# Fitting a minibinder to a helix and strand of acylphosphatase

The site on this bacterial acylphosphatase poses a problem of mixed chemistry. A helix presents a tryptophan and an alanine among polar side chains, while the neighbouring strands offer isoleucine, proline, glycine and stretches of polar backbone. A binder has to cover the nonpolar groups without stripping water from polar ones that it cannot satisfy.

The target sequence is: MTTAIHCLVRGQVQGVGYRAWCQGEAVTRGLSGWVRNRQSGDVETVLAGPSDIVNEMLAALWSGPAGASVSAVEGTPTEERPRGDFHVRPTV

The starting minibinder, 87 residues long, is: DDEPEDDVLVVTLRTAKGKAAFVVVEANGETVLSPRTARTYIEQAGLDDGNFTVLAAPGYTATARFEGDSLVITARYDERLAERLRR

Structure prediction before any mutation:
């Protein structure tokens, strides 16, 4: 079972190493996708892989790196199908 | 416009504090979240045993319960509900 989920992470999540932490966790789990900051202050990520691994990552997003304070993680299915590595994208 | 085979859906666990945790579950089956994952939702998202609601995709019903320290989510397509939603 594989799936792709688009996520918005809200809170005090920028300027605390969230993107690097997210990339590291995704790579360790073998997930494909990407992460970026939004000008809104959110962190945006697409996670693709086996659904049980995506669930572990979705829960981990609530914790984040030390210094992060997550108030919401919003996830929805996406038709995006990233493959290969997990990348940090430019802020939008 | 063929859809991919659907074997998962996203279920929302809405907490009493107004937060929403999103979980990928089997579309017609049982999904077990490990004690570590369940604890993260309790501690970080405010998921409180016995005080949350479960929302599934349109046409599906879902329930969630703790079994020991694990969170177990059951989802099932409900043809009668799906037809009522289509009006």
């Amino acid at each position: 079972m594989t799936t792709a989920i688009h996520c918005l992470v809200r809170g005090q999540v920028q300027g605390v190493g969230y993107r690097a932490w997210c990339q590291g966790e995704a790579v360790t789990r073998g997930l494909s996708g990407w992460v970026r900051n939004r000008q809104s202050g959110d962190v945006e990520t697409v996670l693709a892989g086996p659904s049980d691994i995506v669930n572990e990552m979705l829960a981990a997003l609530w914790s984040g790196p030390a210094g992060a304070s997550v108030s919401a993680v919003e996830g929805t299915p996406t038709e995006e199908r990233p493959r290969g590595d997990f990348h940090v994208r430019p802020t939008v | 416009d063929d859809e991919p085979e659907d074997d998962v859906l996203v279920v929302t666990l809405r907490t009493a504090k107004g937060k929403a945790a999103f979980v990928v579950v089997e579309a017609n089956g049982e999904t077990v979240l490990s004690p570590r994952t369940a604890r993260t939702y309790i501690e970080q998202a405010g998921l409180d045993d016995g005080n949350f609601t479960v929302l599934a995709a349109p046409g599906y019903t879902a329930t969630a319960r703790f079994e020991g320290d694990s969170l177990v989510i059951t989802a099932r397509y409900d043809e009668r509900l799906a037809e009522r939603l289509r009006r």

All structures here are computed, and each change in binding is a prediction rather than a measurement. Every variant is made from the best design so far, called the parent, and compared with it. Mutations are always in the binder, and target residues are identified as such.

## The strand face and the helix contact

The first variant combines Phe22→Glu in strand 2 with Gln44→Arg in helix 1, and it is predicted to bind far worse. In the parent, Phe22 lies across target Val73, Glu74 and Gly75, and Gln44 rests on target Trp62. The variant has no reliably modelled pose. A carboxylate beside target Glu74 could be repulsive, but its effect cannot be separated from that of the arginine.

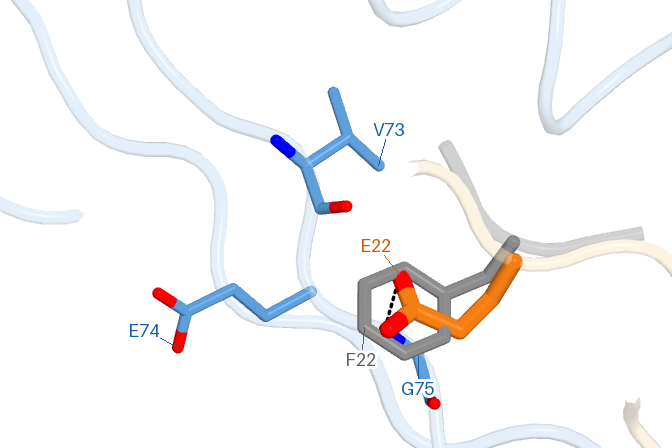
Phe22→Glu beside target Val73, Glu74 and Gly75, with the old side chain in gray, the new one in orange and target residues in blue. Throughout, dashed lines are the polar contacts of just the one model drawn; the text follows the consensus of the predictions, so the two can differ.

With Val10→Leu alone, in strand 1, predicted binding is stronger. Valine meets target Pro77, whereas leucine also reaches target Gly75 and Thr76. The extra carbon probably lets it cover more of this strand without burying a polar group of its own. This variant becomes the parent.

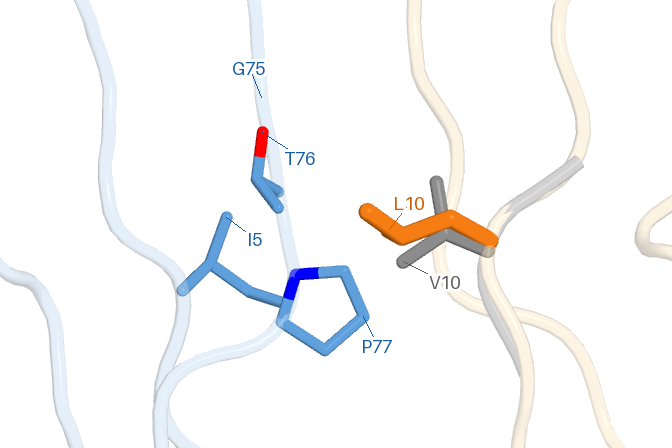
Val10→Leu with target Ile5, Gly75, Thr76 and Pro77.

In helix 1, Thr40→Ile and Tyr41→Leu together improve predicted binding. Both positions stay against target Ala59, although Leu41 gives up the tyrosine's contact with target Trp62. Aliphatic side chains may make a better surround for the alanine's methyl group, but neither mutation can be credited separately. Both are carried forward.

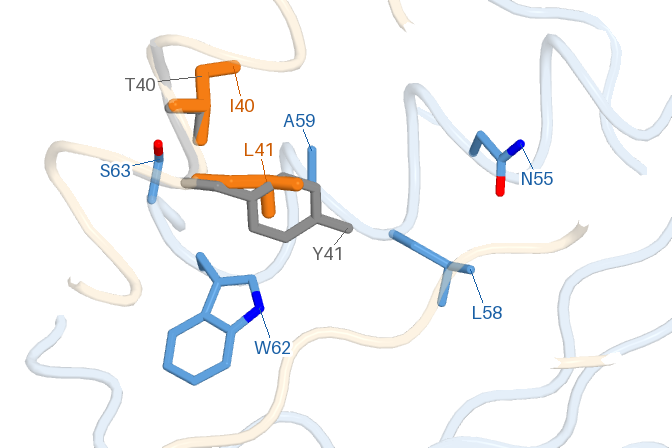
Thr40→Ile and Tyr41→Leu facing the target helix around Leu58, Ala59 and Trp62.

Pairing Thr31→Val in strand 3 with Ala45→Phe in helix 1 gives a variant expected to be a much weaker binder. Position 31 only grazes target Asn55 either way, and position 45 remains on target Trp62. Elsewhere, binder Val24 loses target Thr3 and Ser51, and binder Arg36 comes near the like charge of target Arg29. This suggests that the phenyl ring needs more room than is available and shifts the binder.

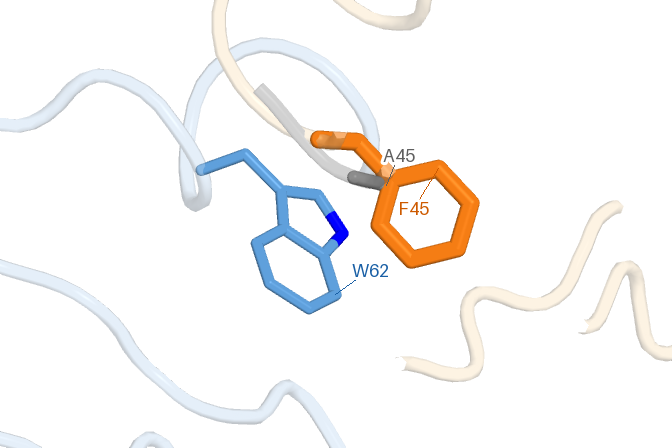
Ala45→Phe next to target Trp62.

Next come Ala20→Lys in strand 2, Gln44→His in helix 1 and Ser70→Arg in strand 6, and the variant is predicted to bind better. His44 keeps the glutamine's contact with target Trp62 and adds target Ser63. Position 20 still only brushes target Trp62 and Val73, and position 70 has no lasting contact before or after. An imidazole against the indole is a plausible source of the gain, though it is not tested alone. All three mutations enter the parent.

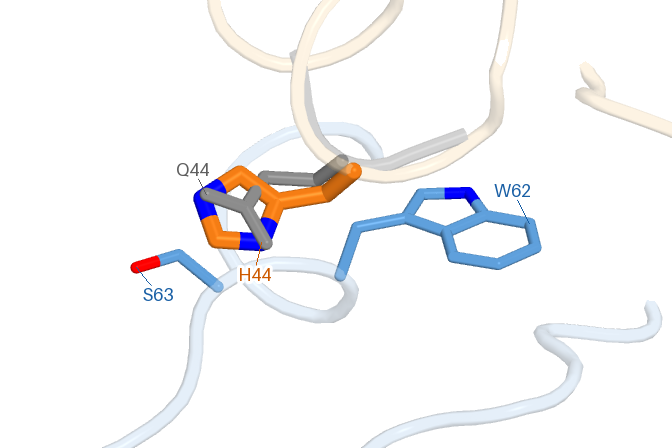
Gln44→His with target Trp62 and Ser63.

## Around target Ile5 and Asn55

Predicted binding is greatly reduced by the combination of Asp6→Ile, Val24→Ser, His44→Leu and Ala45→Phe. In the parent, loop residue Asp6 hardly meets target Met1, while His44 and Ala45 lie on target Trp62. Val24, in strand 2, nestles against target Thr3, Ile5 and Ser51 and makes a backbone hydrogen bond to target Asn55. No dependable pose emerges for the variant, so lost nonpolar packing at 24 and crowding at 45 remain conjectures.

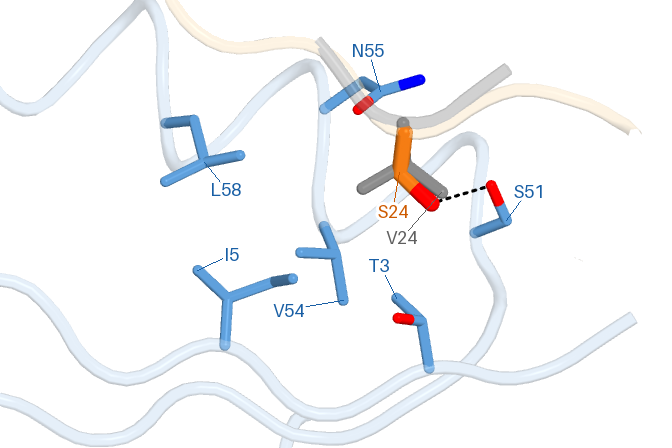
Val24→Ser among target Thr3, Ile5, Ser51 and Asn55.

A variant carrying Leu10→Tyr, Lys19→Ala and Lys20→Leu is also predicted to bind far worse. Leu10 in this parent spans target Ile5, Gly75, Thr76 and Pro77. Tyrosine gains a hydrogen bond to target Thr3 but leaves the glycine and threonine of that span, while the contacts at 19 and 20 change little. Binder Val8 also loses target Met1, and binder Phe22 loses target Val73 and Glu74, as though the larger ring were prying the strands away.

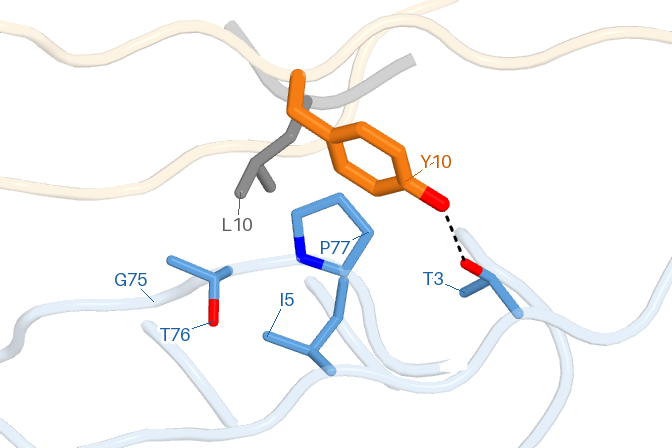
Leu10→Tyr with target Thr3, Ile5 and Gly75 through Pro77.

When Leu10→Tyr comes with Ala21→Leu, Val24→Ser and Ala45→Phe, predicted binding is again much weaker. The parent's Ala21, in strand 2, is just within reach of target Trp62, and Ala45 sits against it. Enlarging both while altering the residues on target Ile5 may disturb both ends of the interface, but the new pose is too uncertain to show this.

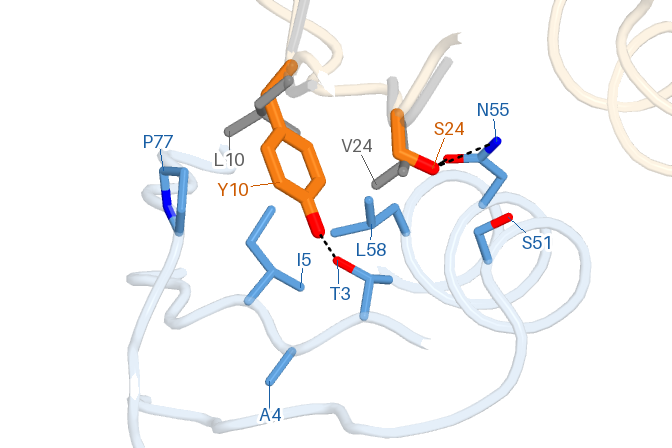
Val24→Ser and Leu10→Tyr near target Thr3, Ile5, Asn55 and Pro77.

The set Val8→Gln, Leu10→Tyr, Val24→Asn and Ile40→Val yields a much weaker predicted binder. Gln8 lets go of target Met1, Tyr10 again hydrogen-bonds to target Thr3, and Val40 only skims target Ala59. Asn24 retains the backbone bond to target Asn55 but none of the valine's packing. Binder Phe22 trades target Val73 and Glu74 for Ile5, and binder Ala21 settles on target Trp62. These new contacts apparently cannot repay the packing that is lost.

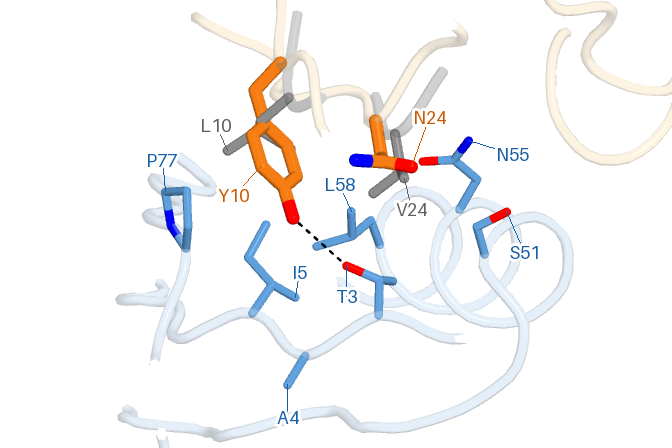
Leu10→Tyr and Val24→Asn with target Thr3, Ile5, Ser51, Asn55 and Pro77.

## Along the target helix

On its own, Val23→Phe in strand 2 reduces predicted binding. Valine scarcely reaches target Asn55, whereas phenylalanine lies against both target Asn55 and Ala59. However, binder Leu41 loses its contact with that alanine. The ring seems to compete for a surface that helix 1 already covers.

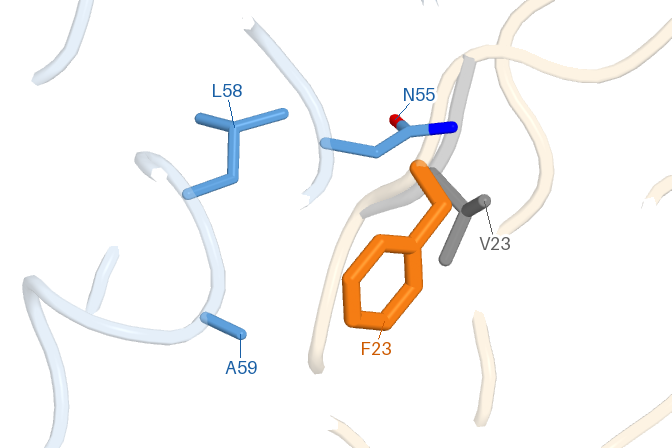
Val23→Phe beside target Asn55, Leu58 and Ala59.

With Ile40→Thr, His44→Lys and Glu79→Pro, predicted binding is essentially unchanged, and the parent stays. Thr40 still meets target Ala59, and Lys44 keeps target Trp62 and Ser63. Position 79, in helix 2, has no steady contact in either form, while binder Asp7 picks up target Met1. Positions 40 and 44 appear to accept some variety when their contacts survive, although opposing effects could be cancelling.

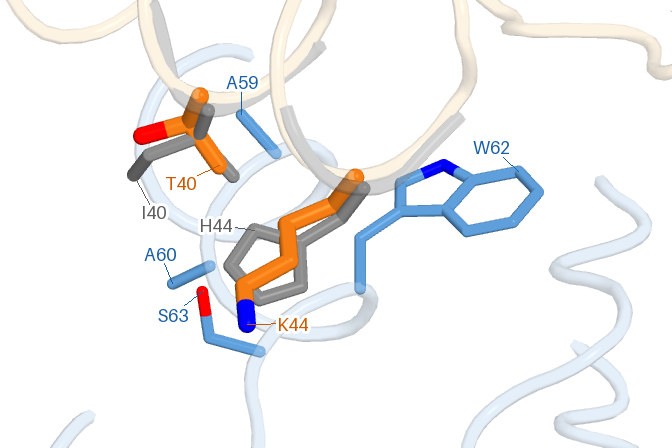
His44→Lys and Ile40→Thr along target Ala59, Ala60, Trp62 and Ser63.

The single mutation Leu41→Met makes predicted binding far weaker. Methionine touches target Ala59 just as leucine does, but binder Lys19 loses target Trp62 and binder His44 loses target Ser63. Leucine's branched shape may help seat helix 1 and its neighbours. The local contact alone does not explain so large an effect.

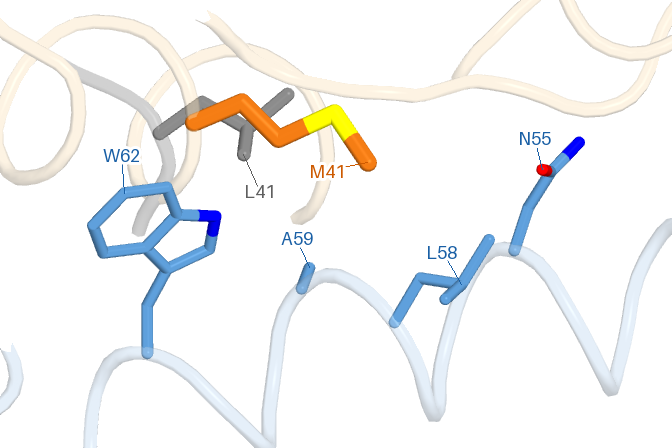
Leu41→Met with target Asn55, Leu58, Ala59 and Trp62.

Taken together, Asp6→Leu, Val8→Asn, Lys19→Ser and Val23→Gln give a variant that is predicted to bind worse. Position 6 loses its faint contact with target Met1, which Asn8 still touches. Gln23 moves onto target Asn55 and hydrogen-bonds to its backbone, but binder Leu33 comes off that residue. Ser19 does not reach target Trp62, where the lysine's long chain lies in the parent. The lost packing plausibly outweighs the new bond.

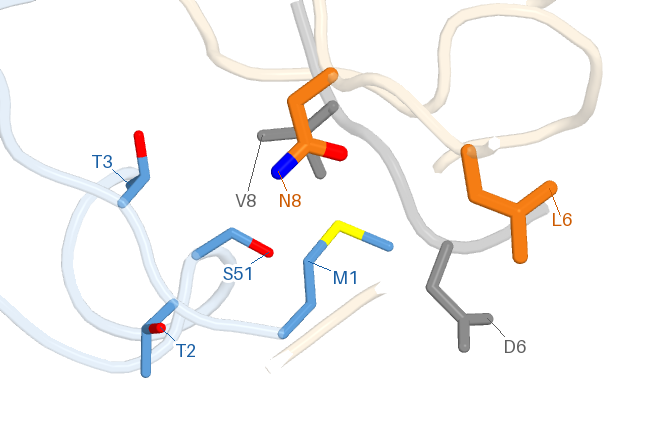
Val8→Asn and Asp6→Leu near target Met1, Thr2, Thr3 and Ser51.

## The strand at target Val73 and the helix beside it

Asp7→Glu, Phe22→Ala and His44→Arg leave predicted binding about the same. Loop position 7 has no stable contact either way, but strand 2 rearranges. With the phenyl ring gone, the backbones of binder Ala22 and Lys20 hydrogen-bond to the backbone of target Val73, as paired β-strands do. Lys20 also meets target Glu74, and binder Ala21 meets target Trp62.

In exchange, position 44 loses target Ser63, binder Val24 loses target Thr3 and Ser51, and binder Leu41 loses target Ala59. Gains and losses seem to balance, and the parent is retained.

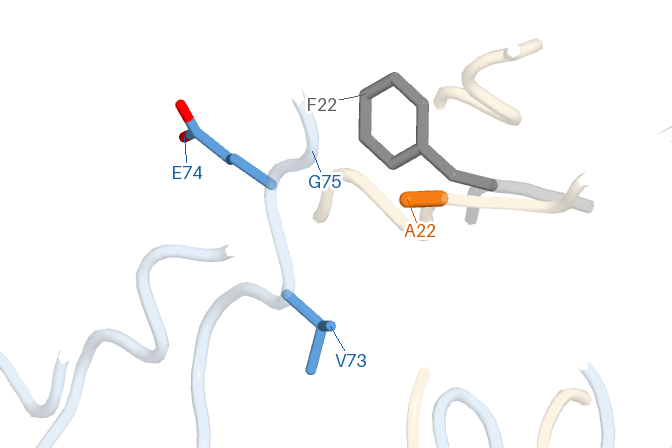
Phe22→Ala alongside target Val73, Glu74 and Gly75.

Thr37→Val, in helix 1, makes no appreciable difference to predicted binding and is not adopted. Replacing the hydroxyl with a methyl turns glancing contacts with target Glu56 and Ala59 into closer packing, and binder Ser34 gains a hydrogen bond to that glutamate. Binder Leu41 leaves target Ala59, which may offset the benefit.

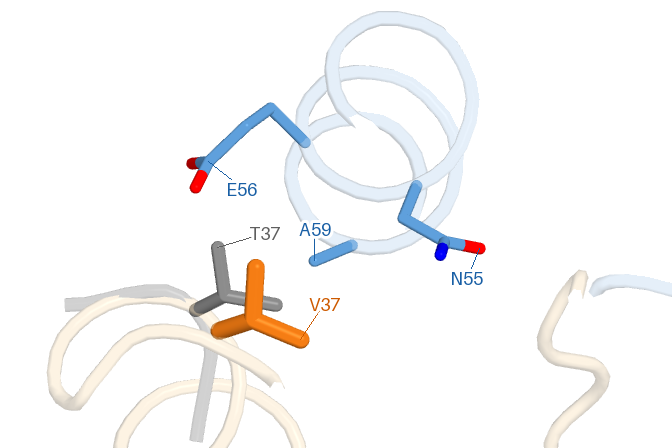
Thr37→Val facing target Asn55, Glu56 and Ala59.

The variant with Val8→Asp, Leu10→Tyr, Phe22→Gly and His44→Glu is expected to be a far weaker binder. Asp8 leaves target Met1, and Tyr10 hydrogen-bonds to the backbone of target Gly75 but loses target Thr76. Glu44 keeps the histidine's partners. Gly22 only grazes target Leu58, offering neither the ring's packing nor the backbone pairing seen with alanine. Glycine's flexibility may loosen the strand, and the added carboxylates may be costly to desolvate.

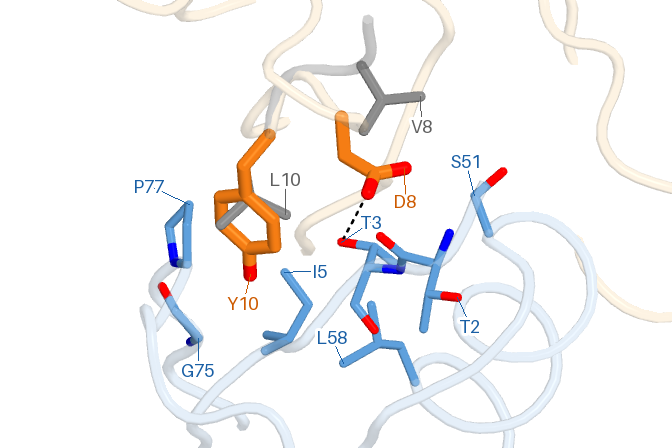
Leu10→Tyr and Val8→Asp with target Thr3, Ile5, Ser51, Gly75 and Pro77.

Combining Asp2→Pro, Leu10→Val, Phe22→Ala and Thr37→Val gives stronger predicted binding. Loop position 2 makes no steady contact before or after, and Val10 now covers the same target residues as leucine, Ile5 and Gly75 through Pro77. Binder Ala22 and Lys20 again pair with the backbone of target Val73, while Val37 rests on target Glu56 and Ala59. Binder Lys19 gains target Ser71 and binder Ala21 gains target Trp62, although Val24 loses target Thr3 and Ser51 and Leu41 loses target Ala59.

Ala22 and Val37 each appear earlier without a net gain, and Val10 reverses an earlier improvement, so context seems to matter. Perhaps the paired strands sit close enough for the shorter valine to suffice. This variant becomes the parent, with all four mutations.

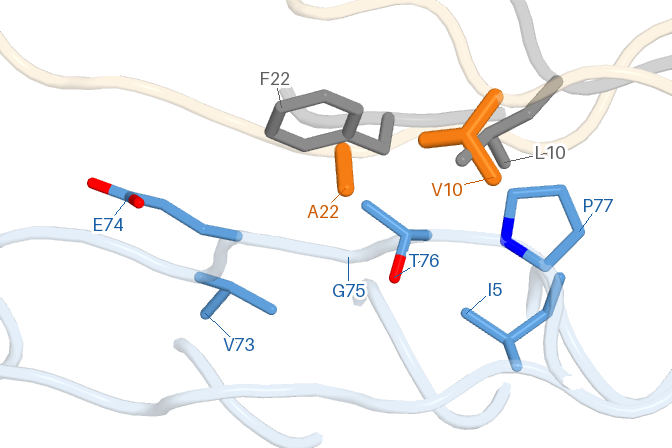
Leu10→Val and Phe22→Ala against target Ile5 and Val73 through Pro77.

From this parent, Val10→Thr, Ala21→Ile and Ala45→Leu sharply reduce predicted binding. Threonine is close to valine in size but more polar, and it keeps only target Pro77. Ile21 and Leu45 still touch target Trp62, yet binder Lys20 and Ala22 lose their backbone bonds to target Val73, and Lys19 loses target Ser71. Extra bulk against the tryptophan may wedge the strands apart, though the threonine could also contribute.

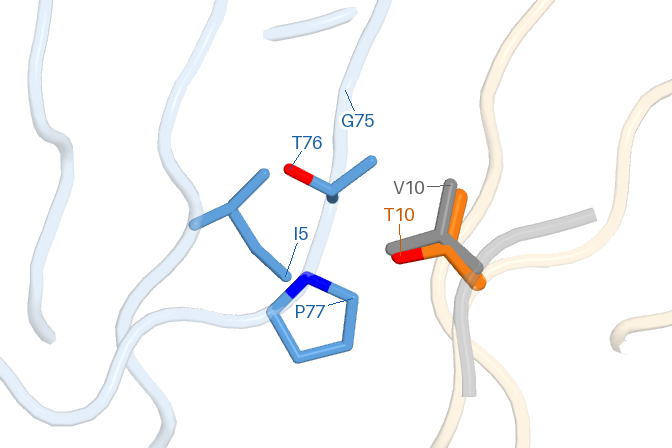
Val10→Thr with target Ile5, Gly75, Thr76 and Pro77.

## The interface as a whole

The best design is the variant made with Asp2→Pro, Leu10→Val, Phe22→Ala and Thr37→Val, which also inherits Lys20, Ile40, Leu41, His44 and Arg70. It is predicted to bind far better than the starting design, and its interface is modelled with confidence.

Its sequence is: DPEPEDDVLVVTLRTAKGKKAAVVVEANGETVLSPRVARILIEHAGLDDGNFTVLAAPGYTATARFEGDRLVITARYDERLAERLRR

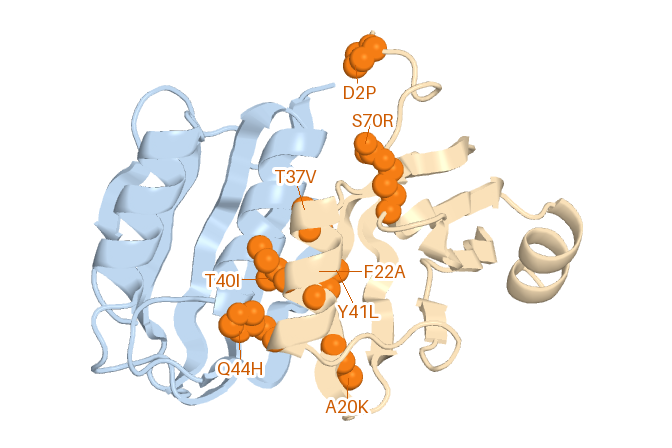
The whole final complex, with the target in pale blue, the binder in pale orange and side chains that differ from the start as orange spheres.

Along the target's strands, the predictions favor a binder that pairs its backbone with target Val73 through positions 20 and 22. In the best combination, alanine at 22 goes with an aliphatic residue at 10 over target Ile5 and Gly75 through Pro77. Valine at 24 covers target Ile5 and makes a backbone bond to target Asn55, which binder Leu33 also touches.

On the target helix, they favor modest side chains such as Val37 and Ile40 over target Ala59, with Ser34 bonding to target Glu56. Leucine is preferred to methionine at 41, although it makes no steady contact in the final model. Target Trp62 is best surrounded by small residues at 21 and 45 and longer ones, such as lysine and histidine, at 19 and 44. Binder Arg36 remains near target Arg29, a possible repulsion that no variant tests directly.

The predictions disfavor phenylalanine at 23. They also argue against tyrosine at 10, bulk at 21 or 45, polar residues at 24, and glutamate or glycine at 22, though these appear only alongside other mutations. At this site, a new contact is expected to help only if it is worth more than the packing and backbone pairing it displaces.